The target is the bacterial protein WbuC, a metalloprotein with a cupin fold. Its binding site spans several strands and neighboring loops, mixing arginines with nonpolar and aromatic side chains.

Target sequence: MEINDKLLDELQQKAQASERRRAAMDLRNDANEQSQRMLNALEPGTVVPIHRHPTTAETCLLLRGRLDEIFYDDNGNEIARHHFNTANGVYGLQIPAGQWHTIEVFEPSVILEVKAGSYEPSHPEDIK

Starting minibinder, 64 residues: SAEEQARIDKEAKESLSPESFAAYQKARARGYSAEDLASMDPIDLLEVFGEIPKELYDFLMKQQ

Co-folded model of the target and the binder:
């Protein structure tokens, strides 16, 4: 399966149709894979809660669009903001394990998210 | 589409454990389409299901 413009256009159409203004695609080869990989199409207006991944670092790459990745401390204060724009050569970010973060989407965007380990469910204490 | 949702609903009934199928049906009854559930990331799934059973997560991811 190629990750090409047709695939990304189709995922963005799903995001545009969604009340959440986003749509994800799992890229794992099987359920037991020790690597989590996901495409996420994100439209302006989507609201992603501030969240963290306590034990896993994440690589986030921007394939399309323009968004900010925003880092917070434990008290909810913004401590960093990273401006992603493929037109300006800012393609991605390493997000440390335990780092509270979210996004703000300015243009229709697609990201690739990669984390170590098999899938584990999100927990309420890891969402603000 | 209605056809895709019916296909996913049928496969859910045939392949999921009773517990996972009940959770799936509950989400459908709340108004989430089968296609929408299949495009959710883990944060969205937490909101809908709480700590989603791994069987159900893997089932939904196969529907993409």
């Amino acid at each position: 399966m190629e990750i090409n413009d047709k695939l990304l256009d189709e995922l963005q159409q799903k995001a545009q149709a969604s009340e959440r203004r986003r749509a994800a695609m799992d890229l794992r080869n099987d359920a037991n894979e020790q690597s989590q990989r996901m495409l996420n199409a994100l439209e302006p207006g989507t609201v992603v809660p501030i969240h963290r991944h306590p034990t896993t670092a994440e690589t986030c790459l921007l394939l399309r669009g323009r968004l900010d990745e925003i880092f917070y401390d434990d008290n909810g204060n913004e401590i960093a903001r990273h401006h992603f724009n493929t037109a300006n050569g800012v393609y991605g970010l390493q997000i440390p394990a335990g780092q509270w973060h979210t996004i703000e989407v300015f243009e229709p965007s697609v990201i690739l998210e990669v984390k170590a380990g098999s899938y584990e469910p999100s927990h309420p204490e890891d969402i603000k | 589409s209605a056809e895709e949702q019916a296909r996913i609903d049928k496969e859910a009934k045939e392949s999921l454990s009773p517990e996972s199928f009940a959770a799936y049906q509950k989400a459908r009854a709340r108004g989430y389409s089968a296609e929408d559930l299949a495009s959710m990331d883990p944060i969205d799934l937490l909101e809908v299901f709480g700590e989603i059973p791994k069987e159900l997560y893997d089932f939904l991811m196969k529907q993409q």

All structures and binding effects described here are predicted by computation, not measured in a laboratory. Each variant is built on the best design so far, the incumbent, and compared with it.

## Variant 1

M40Y+E51S is computed to be strongly unfavorable. In the starting binder, loop residue Met40 rests against target Arg20, while Glu51, in another loop, hydrogen-bonds to target His123. The variant cannot be placed reliably. Serine may be too short to reach the histidine, but either swap could be responsible.

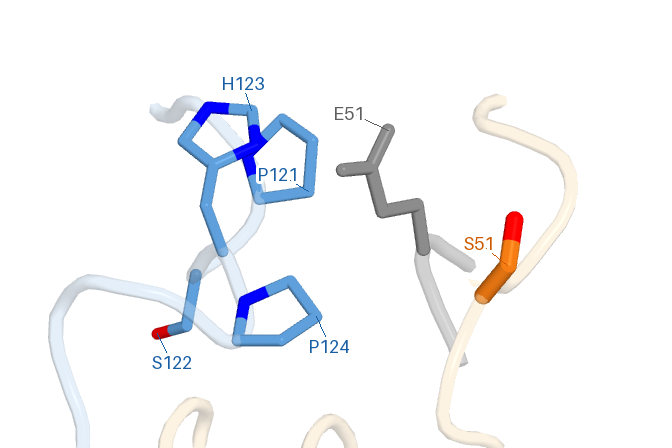
E51S overlaid on the earlier pose near target His123 and Pro124, with the old side chain gray, the new one orange and target residues blue. Dashes in these pictures mark polar contacts in a single prediction; a bond that most other predictions lack is treated as absent in the text.

## Variant 2

The pair P42Y+D44S is computed to be unfavorable. In binder helix 4, tyrosine keeps proline's contact with target Tyr119 but trades target Met38 for His53 and Ser122. The binder's Ser44 offers hydrogen bonds where aspartate forms salt bridges with target Arg20 and Arg22, probably a poorer match for two positive charges.

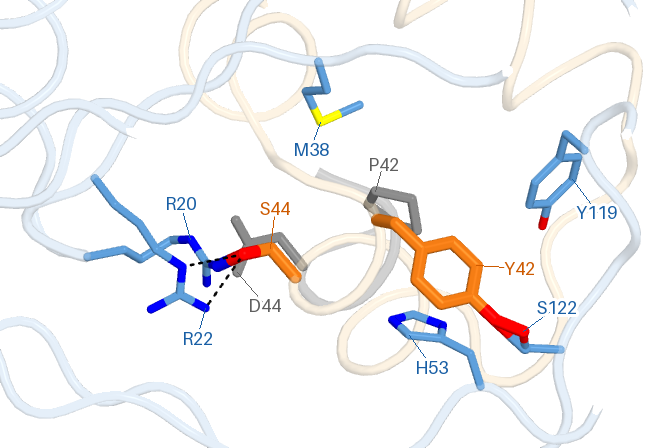
P42Y+D44S with target Arg20, Arg22, Met38, His53, Tyr119 and Ser122.

## Variant 3

For D44N+E51D, the computed effect is unfavorable. The binder's shortened Asp51 still hydrogen-bonds to target His123. Its Asn44, similar to aspartate in shape but neutral, loses the salt bridges to target Arg20 and Arg22. Binder Glu47 and Asp41 pair with those arginines instead, apparently without compensating fully.

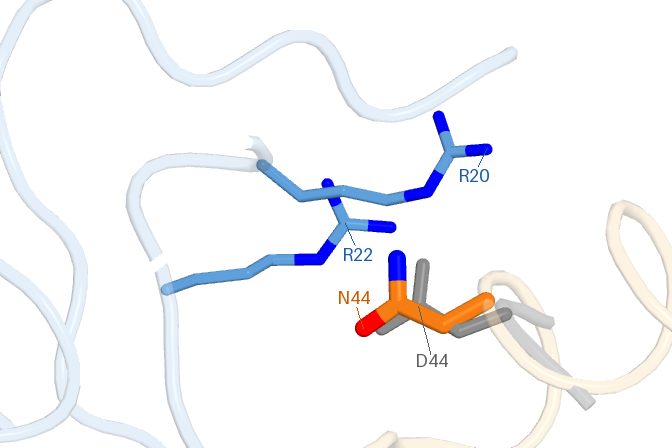
D44N beside target Arg20 and Arg22.

## Variant 4

D41E+L46I is computed to be highly unfavorable. The incumbent's loop residue Asp41 hydrogen-bonds to target Asn40, and its Leu46, in helix 4, lies against target Ser122, His123, Pro124 and Ile127. No dependable binding geometry emerges. Isoleucine branches closer to the backbone than leucine and may fit this helical position less well.

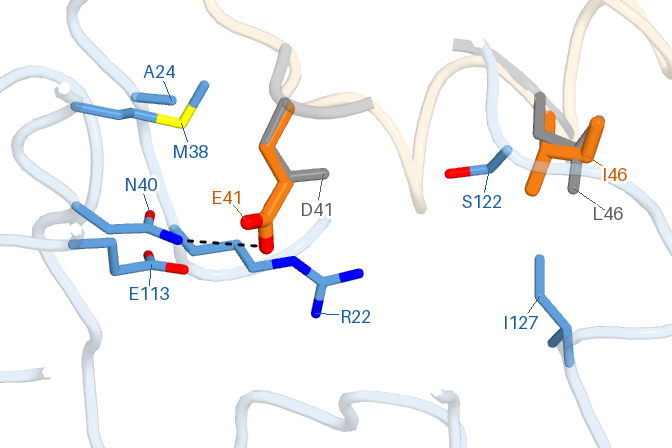
D41E+L46I among target Arg22, Met38, Asn40, Glu113, Ser122 and Ile127.

## Variant 5

Together, the swaps D41E+Q64F are computed to be unfavorable. Binder Glu41 keeps the hydrogen bond to target Asn40 but approaches target Glu113, a possible source of repulsion. At the binder's tip, phenylalanine makes no lasting contact, giving up Gln64's hydrogen bonds to the target backbone at Ala24 and Asp26.

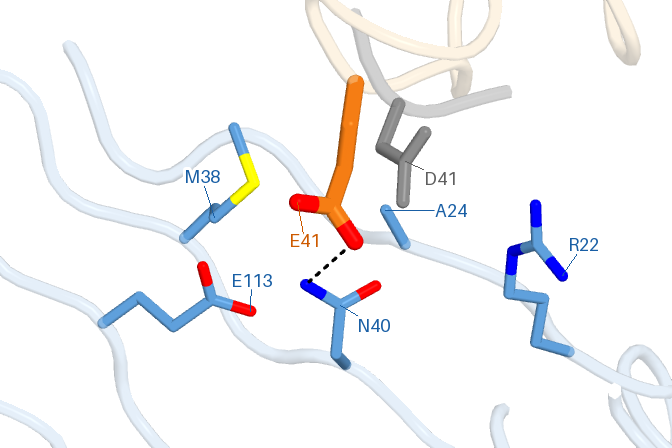
D41E near target Met38, Asn40 and Glu113.

## Variant 6

D41S+D44Y is computed to be very unfavorable. Both swaps remove binder carboxylates, one engaging target Asn40 and the other target Arg20 and Arg22. Lost charge complementarity is a plausible cause, although the variant's placement is too uncertain to show its contacts.

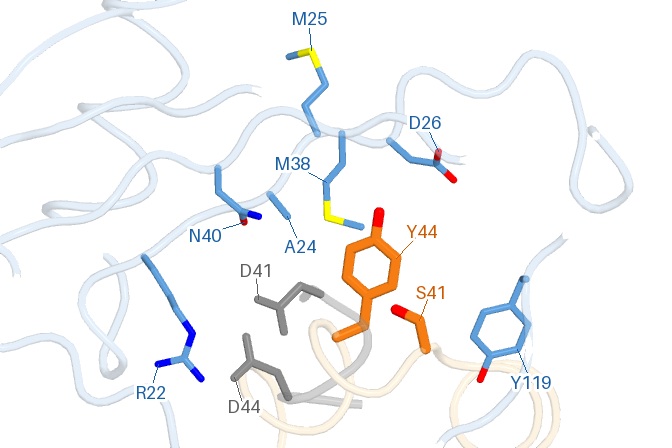
D41S+D44Y with target Arg22, Met38, Asn40 and Tyr119.

## Variant 7

With D36R+D44L, the computed result is sharply unfavorable. The incumbent's Asp36, in helix 3, and Asp44 both form salt bridges with target Arg20. No reliable complex is predicted, perhaps because a positive side chain and a nonpolar one replace acids facing a positive patch.

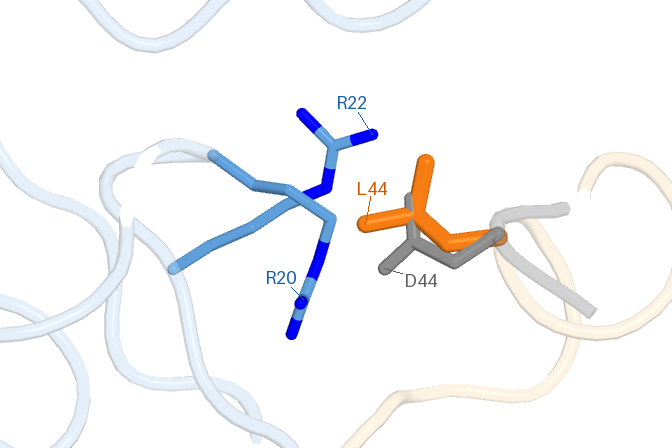
D44L overlaid on the earlier pose beside target Arg20 and Arg22.

## Variant 8

E51R+Q64V is computed to be unfavorable. Arginine reverses the binder's charge next to target His123, and valine's side chain cannot reproduce glutamine's hydrogen bonding to the target backbone. Either could matter, but the new contacts cannot be assigned with confidence.

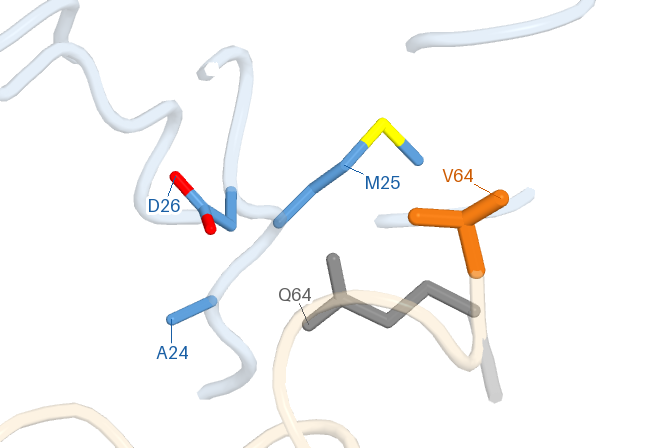
Q64V near target Ala24, Met25 and Asp26.

## Variant 9

The combination L46F+E47M is computed to be favorable and becomes the incumbent. Binder Phe46 meets the same target residues as leucine, Ser122, His123, Pro124 and Ile127, and its broad ring may cover them more fully. Binder position 47 has no steady target contact before or after, though an indirect contribution remains possible. Elsewhere, the binder's Asp41 gains a salt bridge with target Arg22, while its Glu51 and Ile52 settle against target His123 and Tyr119, respectively.

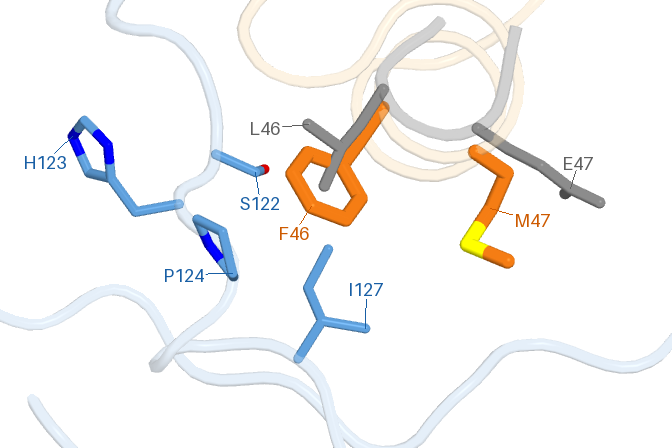
L46F+E47M with target Ser122, His123, Pro124 and Ile127.

## Variant 10

E51P+I52M is computed to be markedly unfavorable. The binder adopts a different pose: its residue 51 leaves target His123 for Thr56, Ala116 and Gly117, and its residue 52 exchanges packing against target Tyr119 for a backbone hydrogen bond to target Arg28. Proline's restricted backbone may reshape this binder loop.

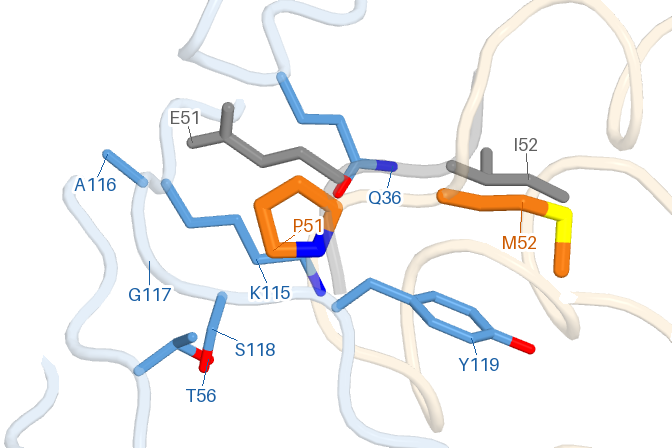
E51P+I52M near target Thr56, Ala116, Gly117 and Tyr119, with the old binder overlaid on the new pose.

## Variant 11

D36E+S39N is computed to be roughly neutral and is not kept. In binder helix 3, Glu36 only grazes target Arg20, losing the salt bridge. Binder Asn39 drops serine's contacts with target Arg20 and Ala23 but retains the backbone-to-backbone hydrogen bond with target Ala24. The lost contacts therefore seem to contribute little.

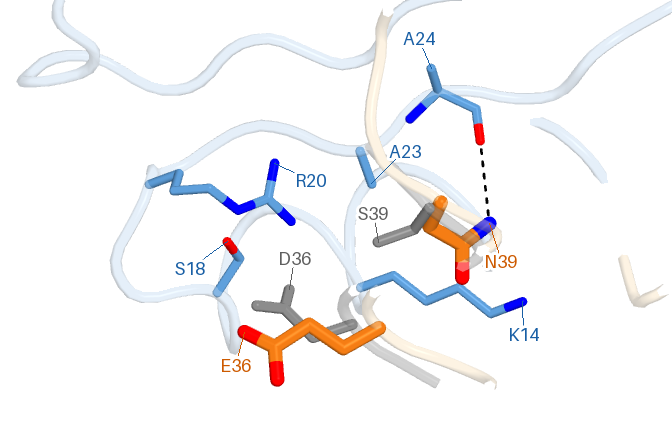
D36E+S39N near target Arg20, Ala23 and Ala24.

## Variant 12

For I43Y+Y57K, the computed outcome is strongly unfavorable. The incumbent's Ile43 nestles against target Pro49, His51 and Ile127, while its Tyr57, in helix 5, lies against target Arg28 and Tyr119. The variant finds no convincing placement. Tyrosine may crowd the first patch, and lysine may be repelled by the arginine in the second.

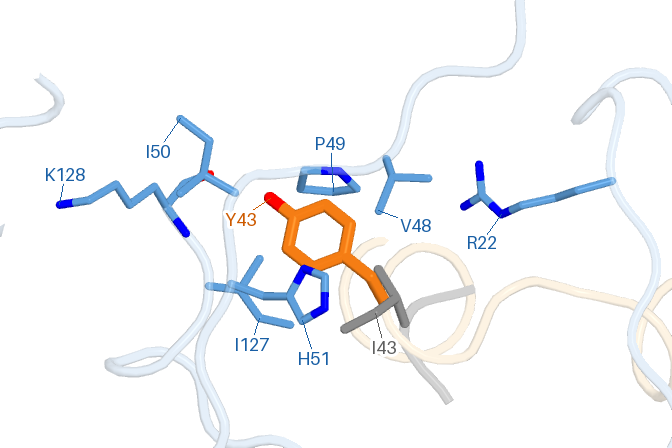
I43Y overlaid on the earlier pose among target Pro49, His51 and Ile127.

## Variant 13

D36T+Y57W is computed to be highly unfavorable, and the binding geometry is uncertain. Threonine cannot form a salt bridge with target Arg20, but variant 11 loses that bridge at little apparent cost. Suspicion thus falls more on tryptophan, which may be too bulky beside target Arg28 and Tyr119.

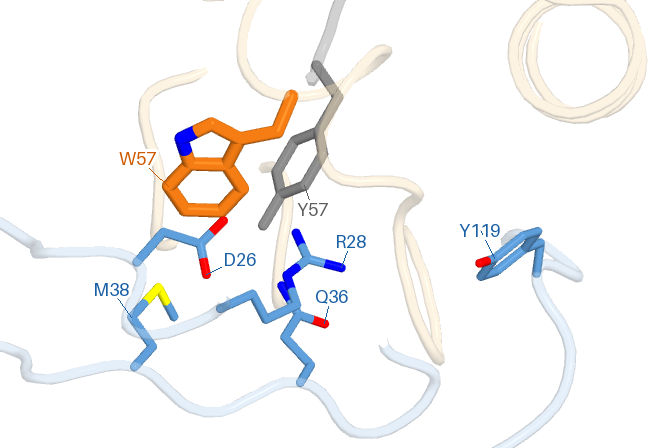
Y57W with target Asp26, Arg28, Met38 and Tyr119.

## Variant 14

The swaps F46Q+D58Y are computed to be unfavorable. Polar Gln46 in the binder loses the ring's contact with target His123. In binder helix 5, Tyr58 touches target Asp30 and Ala31 but forfeits aspartate's salt bridge with target Arg28. Both reduced packing and lost charge pairing may contribute.

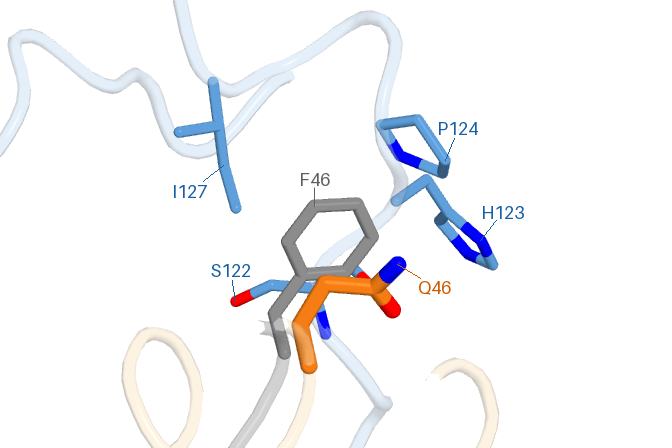
F46Q beside target Ser122, His123, Pro124 and Ile127.

## Variant 15

E51D+Y57W is computed to be very unfavorable. It shortens the binder acid facing target His123 and enlarges the ring facing target Arg28 and Tyr119, leaving no trustworthy pose. The resemblance to variant 13 suggests that tryptophan fits poorly, though neither variant isolates it.

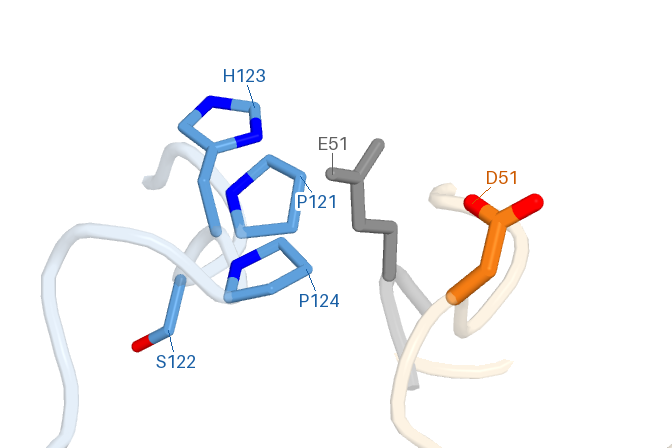
E51D overlaid on the earlier pose near target His123 and Pro124.

## Variant 16

With P42A+I43L, the computed effect is severely unfavorable. Alanine removes the binder ring that meets target Met38 and Tyr119, while leucine shifts the side-chain branch beside target Pro49, His51 and Ile127. The new contacts are unresolved. Since both replacements are nonpolar, shape probably matters here as well as hydrophobicity.

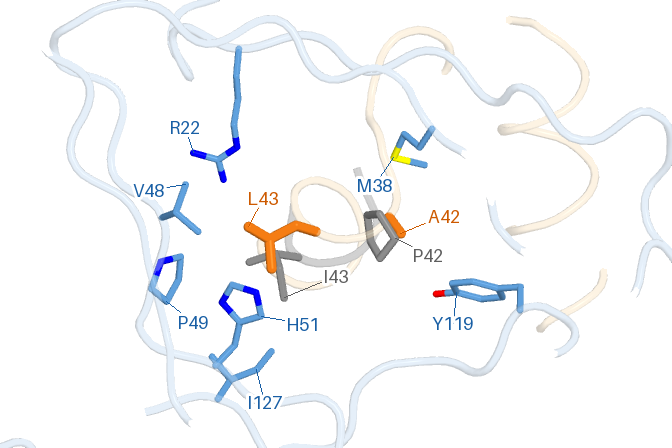
P42A+I43L overlaid on the earlier pose among target Met38, Pro49, His51, Tyr119 and Ile127.

## Variant 17

K54D+Y57L is computed to be strongly unfavorable. The incumbent's Lys54, in helix 5, sits near the like charge of target Arg28 but also hydrogen-bonds to the backbone of target Ala31. Any relief from reversing that charge may be outweighed by losing this bond or the flat ring of binder Tyr57. No reliable pose is available to distinguish these possibilities.

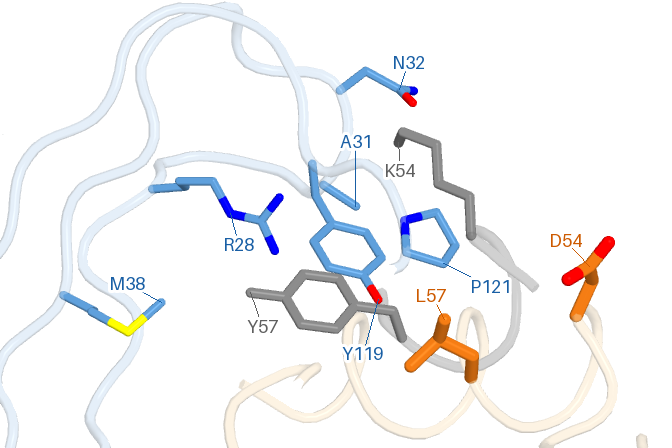
K54D+Y57L with target Arg28, Ala31 and Tyr119.

## Variant 18

The pair E51D+D58W is computed to be markedly unfavorable. The binder's Asp51 and Phe46 both lose touch with target His123. Its Trp58 spreads along the target loop from Arg28 to Ala31 but cannot form aspartate's salt bridge. As in variant 14, an aromatic ring seems a poor exchange for that charge.

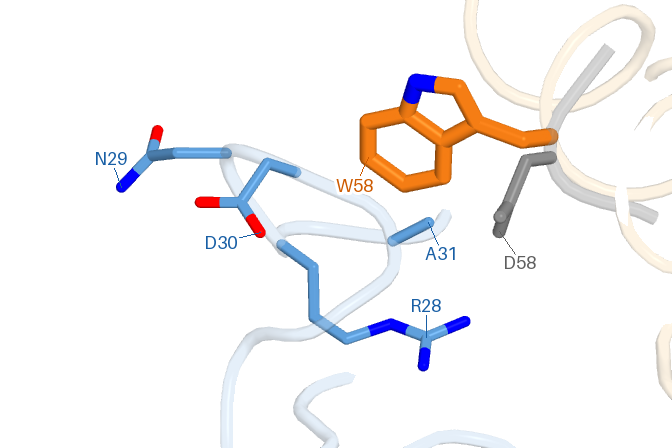
D58W beside target Arg28, Asn29, Asp30 and Ala31.

## Variant 19

A34P+Q63N is computed to be strongly favorable, and both swaps are kept. Neither binder position, in helices 3 and 5 respectively, contacts the target steadily before or after. Elsewhere, binder Ile52 trades packing against target Tyr119 for a backbone hydrogen bond to it, and binder Lys54 and Gln64 gain packing against target Tyr119 and Asp26, respectively. Binder Asp36 and Ser39 release target Arg20. These shifts do not clearly explain so large a gain. Proline might stiffen the binder in a useful conformation, but neither swap is tested alone.

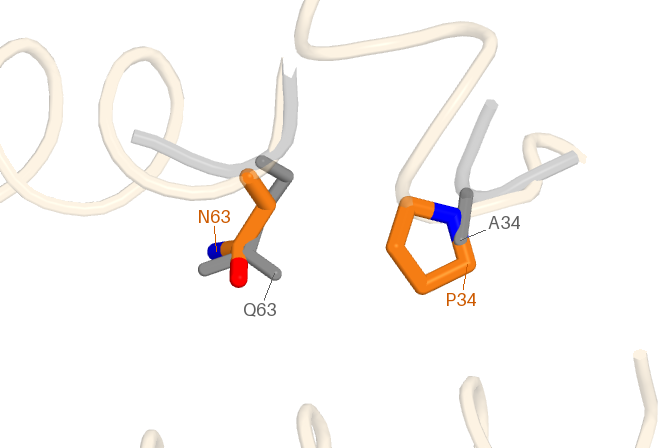
A34P+Q63N, with no target residue close enough to be drawn.

## The resulting design

The best design carries A34P+L46F+E47M+Q63N and is computed to be far more favorable than the start, with a confidently predicted interface.

Final sequence: SAEEQARIDKEAKESLSPESFAAYQKARARGYSPEDLASMDPIDLFMVFGEIPKELYDFLMKNQ

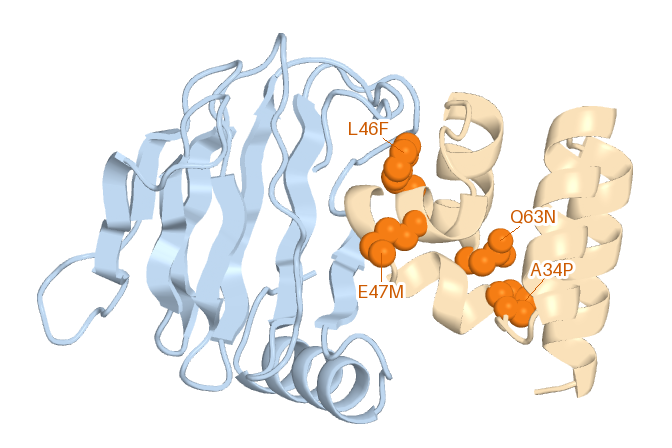
The whole final complex, with the target pale blue, the binder pale orange and side chains that differ from the start as orange spheres.

Because every variant pairs two swaps, preferences at single positions remain inferences. The predictions favor a closely fitted nonpolar center on the binder: Pro42 against target Met38 and Tyr119, Ile43 against target Pro49, His51 and Ile127, and Phe46 along the target loop around His123. Binder Tyr57 adds a ring of suitable size beside target Arg28 and Tyr119.

Around this center, they favor binder acids of the appropriate reach: Asp44 for target Arg20 and Arg22, Asp41 for target Arg22 and Asn40, Asp58 for target Arg28, and the longer Glu51 for target His123. Binder Gln64 supplies hydrogen bonding to the target backbone, whereas the salt bridge from binder Asp36 appears dispensable.

The predictions argue against removing the other interface acids, reshaping binder Pro42 and Ile43, or replacing binder Tyr57 with a larger ring, an aliphatic chain or a positive charge. They favor preserving this contact surface while also exploring positions outside it, as with the binder's Pro34 and Asn63.